# Fitting a minibinder to a bacterial DUF2442 protein

The binder covers a patch of loops and short helices on its target, a bacterial DUF2442 domain-containing protein. This surface mixes leucine and phenylalanine side chains with acidic groups and exposed backbone. The 91-residue minibinder meets it with a helix, two strands and nearby loops.

Target sequence: MNPRVTDVQPNNDYSLNLRFANGEIRVFDVLPYLEKGLFQQLKDRGVFNSVRPFLGSIQWSNGLDLCPDTLYLDSVPLTSVASGKPQTGLGEAA

Starting binder: MEYDLDYERDGNVVTIRMGDDTEIVVTLKNRTIVYRSNLPVEEIQAIVIQALREVYRAFGITDVHFMFDGDNLIMVHDGEPETLRLIRLPQ

Predicted starting complex, target first:
Amino acid sequence: MNPRVTDVQPNNDYSLNLRFANGEIRVFDVLPYLEKGLFQQLKDRGVFNSVRPFLGSIQWSNGLDLCPDTLYLDSVPLTSVASGKPQTGLGEAA
Amino acid sequence: MEYDLDYERDGNVVTIRMGDDTEIVVTLKNRTIVYRSNLPVEEIQAIVIQALREVYRAFGITDVHFMFDGDNLIMVHDGEPETLRLIRLPQ
């Protein structure tokens, strides 16, 4: 079973910093979803920034969730993003 | 967080029970979710999502995304969204 999400922080570039129950911190890119049907609602910053942990995954205020396996398998370790982009940490708005 | 559920699938029908006072019947072919419970509707919604995700995962189906829009559960999995209607029965 893939690790489950315990904490989430939205970033200004439509990525998410995710903490998993196994201690990993990974970055998931939501940007490719924003052109797809229901996920277009996430273009609204108020909605995107509303994201919270939900049933081992995440959910936005509009009720939309993501598959927890997708979150883990399609994310990248924070250290991978940090080598290419310095604003991927939990302090993205600094 | 996660609910302790008894659920089973018999063809297109998923029956979800929690305790003595919550029963939810999902009929996938008819696209309905009919329930009887004293719980708030947002907890019923979470229970349905948890159960359906685990049922699909047991058959090797992942990458399913859910959204309740009012009484409509929208499921997205590799294609057109599928919508099921949530219907509360009297106790």
């Amino acid at each position: 079973m893939n690790p489950r999400v315990t904490d989430v922080q939205p970033n200004n570039d439509y990525s998410l910093n995710l903490r998993f129950a196994n201690g990993e911190i990974r970055v998931f890119d939501v940007l490719p979803y924003l052109e797809k049907g229901l996920f277009q609602q996430l273009k609204d910053r108020g909605v995107f920034n509303s994201v919270r942990p939900f049933l081992g995954s995440i959910q936005w205020s509009n009720g939309l969730d993501l598959c927890p396996d997708t979150l883990y398998l399609d994310s990248v370790p924070l250290t991978s993003v940090a080598s290419g982009k310095p604003q991927t940490g939990l302090g993205e708005a600094a | 967080m996660e609910y302790d559920l008894d659920y089973e699938r018999d063809g297109n029908v998923v029956t979800i029970r929690m305790g003595d006072d919550t029963e939810i019947v999902v009929t996938l072919k008819n696209r309905t979710i009919v329930y009887r419970s004293n719980l708030p509707v947002e907890e019923i919604q979470a229970i349905v999502i948890q159960a359906l995700r685990e049922v699909y995962r047991a058959f090797g189906i992942t990458d399913v995304h859910f959204m309740f829009d009012g009484d409509n559960l929208i499921m997205v999995h590799d294609g057109e969204p599928e919508t099921l209607r949530l219907i509360r029965l009297p106790q």

Every structure and outcome here is predicted by a model, and none is measured. Each trial changes the binder and is compared with the baseline, the best design so far. Residues belong to the binder unless marked as the target's.

## Trial 1

Which direction does binding move with tyrosine in place of Arg53?

Prediction: Sharply downward. In the baseline, Arg53 reaches from the helix to form a salt bridge with target Asp65 and rest against target Pro68. The variant has no reliable bound position, plausibly because neutral tyrosine cannot replace the charge pairing.

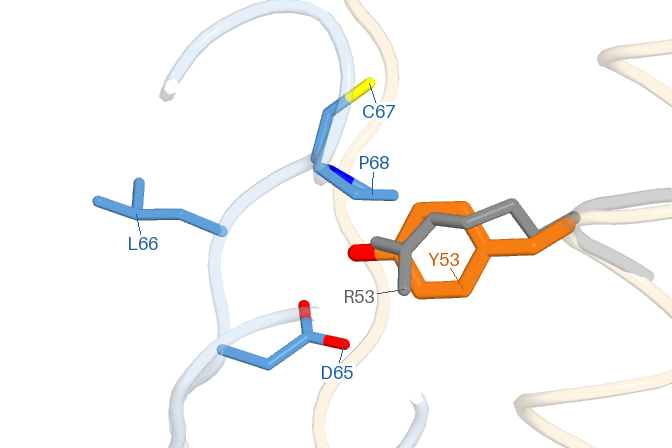
Tyrosine (orange) in place of Arg53 (gray), overlaid on the baseline pose beside target Asp65 and Pro68 (blue). Each close-up shows one of several predicted models, with close polar atoms joined by dashes; the description keeps to bonds found in a majority of the models.

## Trial 2

Is it true that glutamate in place of Ile49 would leave binding unaffected?

Prediction: No, binding would drop steeply. Ile49, also on the helix, lies against target Phe54 and Leu55. With glutamate, the model cannot place the binder confidently. Burying a charge against these oily side chains is probably too costly.

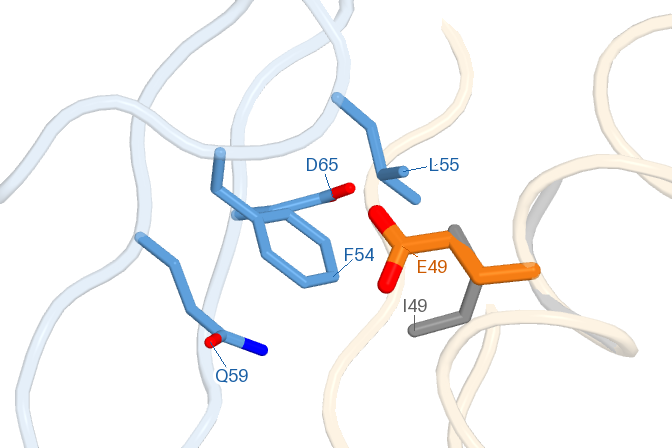
Glutamate in place of Ile49, overlaid on the baseline pose near target Phe54 and Leu55.

## Trial 3

True or false: methionine in place of Asp63, with leucine in place of Met67, would cost some binding.

Prediction: True, much of it is lost. Loop residue Asp63 hydrogen-bonds to target Thr70, while strand residue Met67 fits against target Leu38, Asn62, Gly63 and Leu64. No dependable complex emerges for the variant. Losing the polar group or branching the flexible side chain could each be responsible.

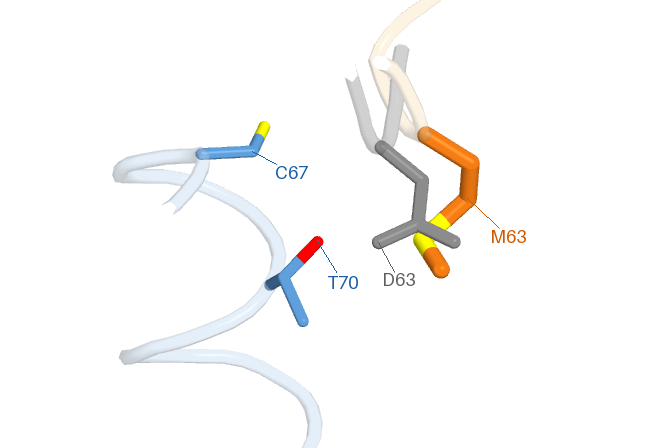
Methionine in place of Asp63, overlaid on the baseline pose near target Cys67 and Thr70.

## Trial 4

Does aspartate in place of Glu2 undermine what the baseline does well?

Prediction: Yes, severely, leaving the binder's placement uncertain. Glu2 sits in a loop and only grazes target Leu55, and aspartate keeps its charge on a shorter side chain. The contacts do not explain so large a loss.

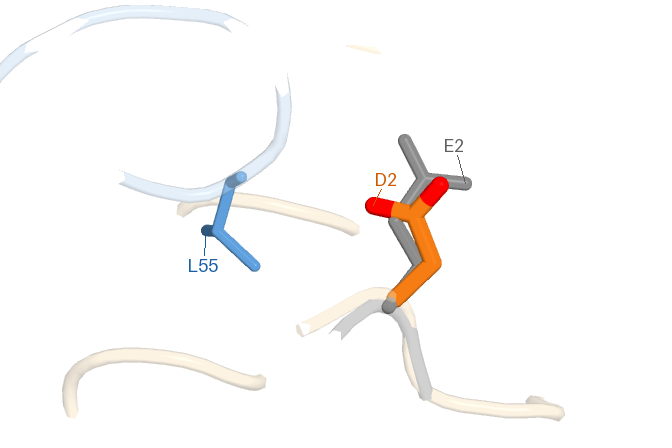
Aspartate in place of Glu2, overlaid on the baseline pose near target Leu55.

## Trial 5

What is the verdict on tryptophan in place of His65?

Prediction: Unfavourable, with far weaker binding. Strand residue His65 nestles among target Phe39, Leu66 and Cys67 and hydrogen-bonds to that cysteine's backbone. The variant finds no convincing fit, which suggests that tryptophan is too bulky to preserve this arrangement.

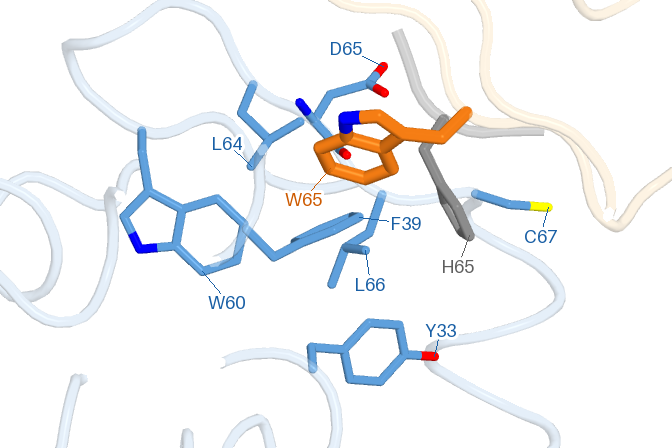
Tryptophan in place of His65, overlaid on the baseline pose among target Phe39, Leu66 and Cys67.

## Trial 6

Which way does binding move with isoleucine in place of Glu2, valine in place of Met67 and tyrosine in place of Ile74?

Prediction: Far downward, with no trustworthy bound structure. In the baseline, Glu2 brushes target Leu55, and Met67 shares target Leu38 with Ile74 on the next strand. Valine may fall short of that leucine and tyrosine may crowd it, but the three effects cannot be separated.

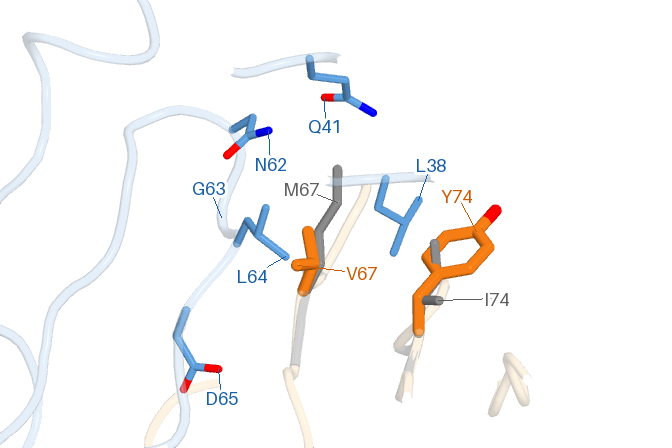
Valine in place of Met67 and tyrosine in place of Ile74, overlaid on the baseline pose near target Leu38 and Leu64.

## Trial 7

Is it true that leucine in place of Arg57, with tryptophan in place of Met67, would leave binding unaffected?

Prediction: No, binding would fall sharply. Helix residue Arg57 touches target Met1 and forms a salt bridge with target Asp69, which leucine cannot do. Tryptophan may also overfill the space beside target Gly63 and Leu64. Either could explain why the model settles on no clear complex.

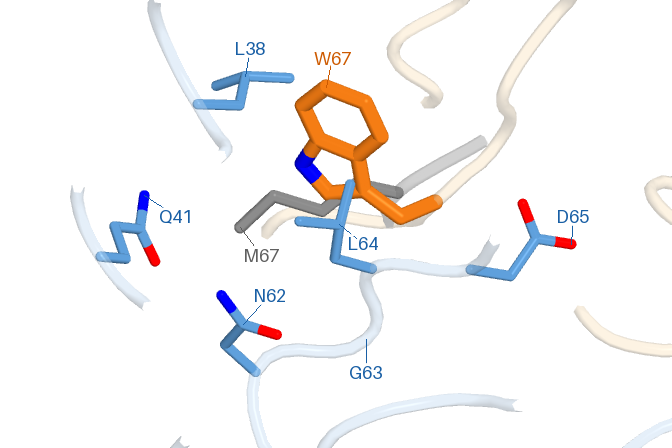
Tryptophan in place of Met67, overlaid on the baseline pose near target Leu38, Gly63 and Leu64.

## Trial 8

True or false: lysine in place of Arg57, arginine in place of Thr62 and glutamine in place of Val64 would cost some binding.

Prediction: True, binding weakens. Lys57 keeps the salt bridge to target Asp69 but loses target Met1. In the loop, Thr62 only skims target Cys67 and Asp69, whereas Arg62 meets target Leu73 and pairs with target Asp74. Gln64, like valine, scarcely reaches target Cys67.

Elsewhere, Arg53 gains a hydrogen bond to the backbone of target Leu55, and Asp63 ends up near target Asp74. Repulsion between these two acids may help outweigh the added contacts.

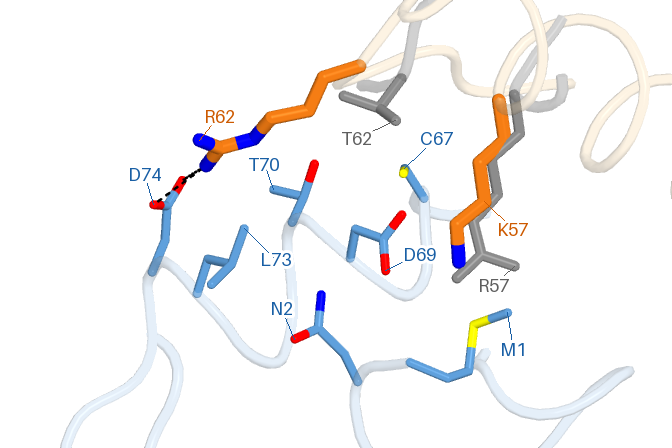
Lysine in place of Arg57 and arginine in place of Thr62, with target Met1, Asp69, Leu73 and Asp74.

## Trial 9

Does proline in place of Met1, with lysine in place of Asp78, undermine the baseline?

Prediction: Yes, badly, and the bound arrangement becomes uncertain. Met1 leans on target Leu55 from the chain's tip, while loop residue Asp78 has no lasting target contact. One change stiffens the backbone and the other reverses a charge, but the contacts do not identify the cause.

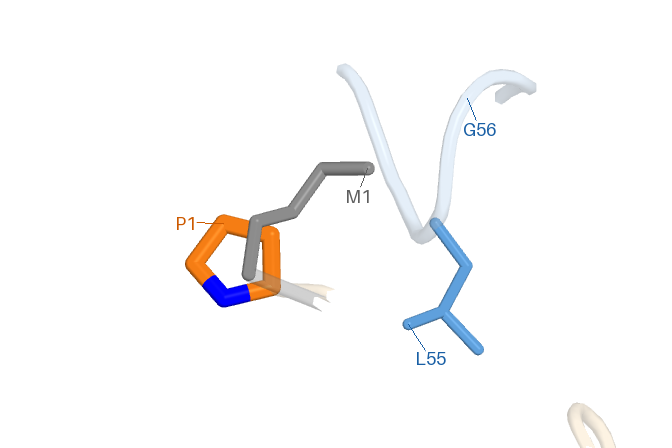
Proline in place of Met1, overlaid on the baseline pose near target Leu55 and Gly56.

## Trial 10

What is the verdict on valine in place of Ile24, with tyrosine in place of Arg53?

Prediction: Strongly unfavourable, with no reliable placement. Strand residue Ile24 makes no persistent contact with the target. Tyrosine alone does comparable harm in trial 1, so losing the salt bridge to target Asp65 is the likely cause, and valine offers no rescue.

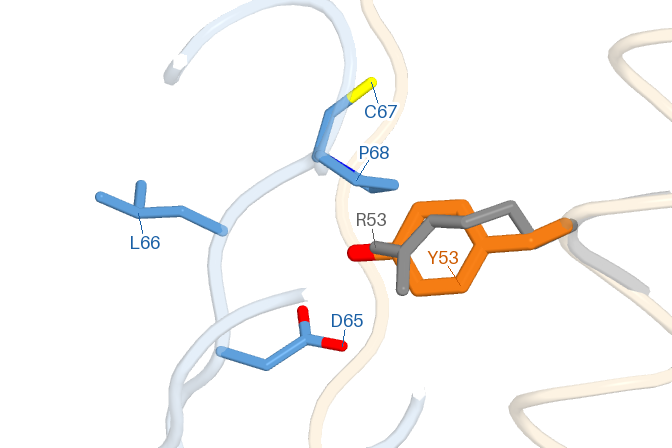
Tyrosine in place of Arg53, overlaid on the baseline pose beside target Asp65 through Pro68.

## Trial 11

Which direction does binding move with threonine in place of Met1 and methionine in place of Val76?

Prediction: Upward. Strand residue Val76 hardly reaches target Leu38, whereas the longer Met76 settles against target Leu38 and Leu64. Thr1 keeps only a trace of methionine's contact with target Leu55. Fuller hydrophobic packing at position 76 is a plausible reason, though neither change is tested alone. Both enter the baseline.

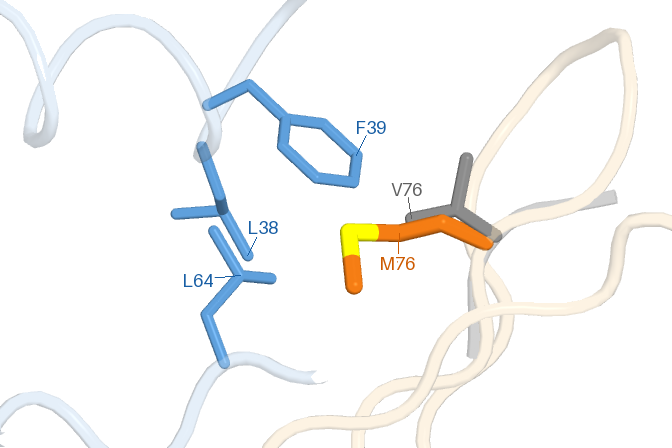
Methionine in place of Val76, with target Leu38, Phe39 and Leu64.

## Trial 12

Is it true that leucine in place of Ile49, with glutamate in place of Arg53, would leave binding unaffected?

Prediction: No, binding would plunge, with no credible complex. Glutamate puts a negative charge where arginine pairs with target Asp65, so repulsion is likely. Leucine keeps the oily character that suits target Phe54 and Leu55, but its own effect is unknown.

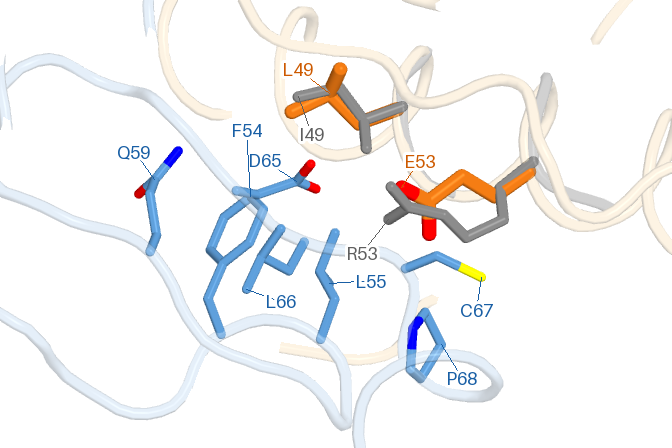
Glutamate in place of Arg53 and leucine in place of Ile49, overlaid on the baseline pose near target Phe54, Leu55 and Asp65.

## Trial 13

True or false: histidine in place of Asp63 would cost some binding.

Prediction: False; the design gains binding. Histidine keeps the hydrogen bond to target Thr70 and adds packing against it, while Arg53 gains contact with target Cys67. The ring's broader surface may help, as may removing a negative charge near target Asp74. His63 joins the baseline.

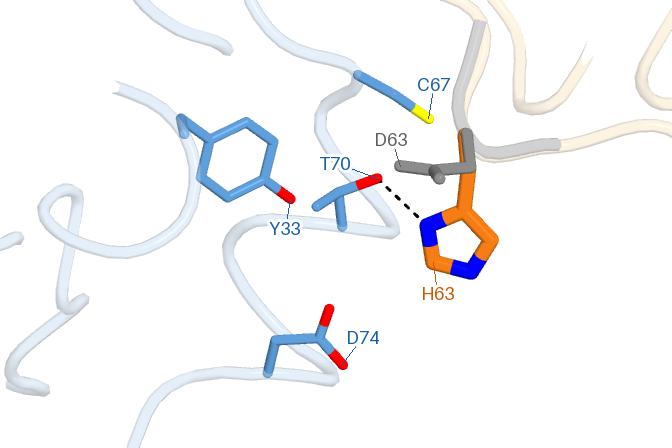
Histidine in place of Asp63, with target Cys67, Thr70 and Asp74.

## Trial 14

Do arginine in place of Tyr3, aspartate in place of His63 and leucine in place of Val64 undermine the baseline?

Prediction: No, they build on it. The changed loop residues do not show why: Arg3 gives up tyrosine's contact with target Leu55, Asp63 loses the hydrogen bond and only brushes target Cys67 and Thr70, and Leu64 touches target Cys67 as lightly as valine does.

The gains lie elsewhere. Glu2 meets target Arg4, Arg53 hydrogen-bonds to the backbone of target Leu66, and Thr62 forms a backbone-to-backbone hydrogen bond with target Thr70. The interface may be settling differently. All three changes carry forward.

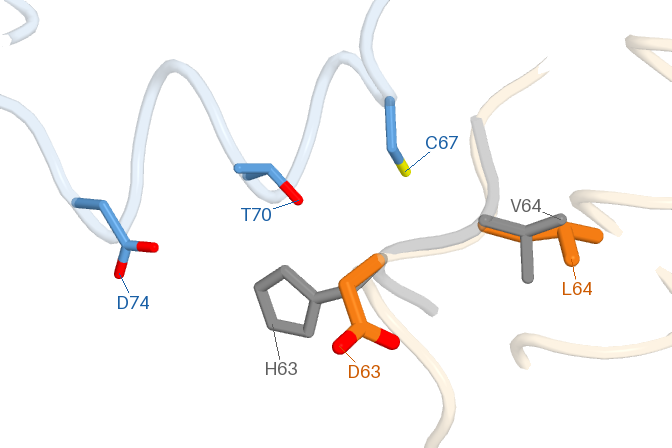
Aspartate in place of His63 and leucine in place of Val64, with target Cys67, Thr70 and Asp74.

## Trial 15

What is the verdict on isoleucine in place of Met67?

Prediction: Unfavourable, with weaker binding. Isoleucine retains target Gly63 and Leu64 but loses target Leu38 and Asn62, although Met76 picks up target Phe39. The shorter, branched side chain seems unable to span this site as methionine does.

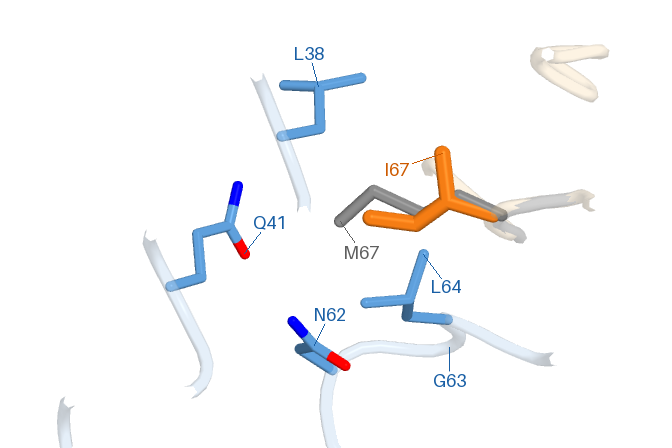
Isoleucine in place of Met67, with target Leu38, Asn62, Gly63 and Leu64.

## Trial 16

Which way does binding move with tyrosine in place of Glu2 and isoleucine in place of Asp63?

Prediction: Steeply downward, with no well-defined complex. In this baseline, Glu2 lies against target Leu55 and forms a salt bridge with target Arg4, while Asp63 grazes target Cys67 and Thr70. Losing the bridge may matter, as may making position 63 nonpolar.

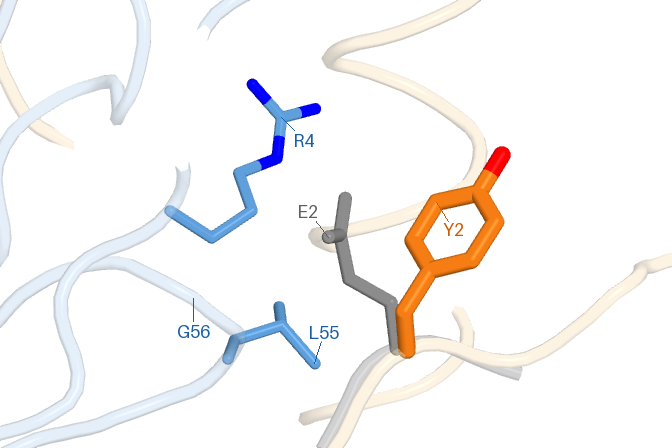
Tyrosine in place of Glu2, overlaid on the baseline pose near target Arg4 and Leu55.

## What this target wants

The best design is that of trial 14, with a confidently modelled interface and far better predicted binding than the start. It carries threonine in place of Met1, arginine in place of Tyr3, leucine in place of Val64 and methionine in place of Val76.

Final binder: TERDLDYERDGNVVTIRMGDDTEIVVTLKNRTIVYRSNLPVEEIQAIVIQALREVYRAFGITDLHFMFDGDNLIMMHDGEPETLRLIRLPQ

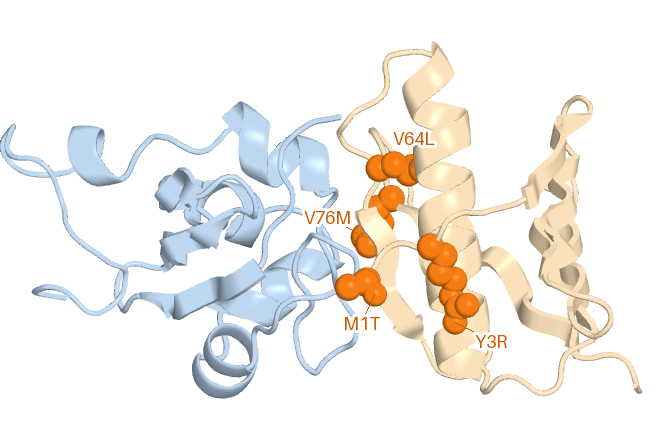
The final complex, with the target pale blue, the binder pale orange and side chains that differ from the start as orange spheres.

The predictions favour complementary charges: Arg53 against target Asp65, Arg57 against target Asp69 and Glu2 against target Arg4. They also favour nonpolar side chains on two patches, with Ala46 and Ile49 covering target Phe54 and Leu55, and Met67, Ile74 and Met76 gathered around target Leu38. Both flexible methionines also reach target Leu64.

Between these patches, the compact, polar ring of His65 hydrogen-bonds to the backbone of target Cys67. The backbones of Thr62, Phe66 and Phe68 pair with those of target Thr70, Asp65 and Gly63, respectively. Position 63 accommodates histidine or aspartate, with histidine preferred in the direct comparison.

The predictions argue against removing the positive charge at position 53, placing an acid at 49, putting a bulky ring at 65, swapping Met67 for a branched side chain, or even shortening Glu2.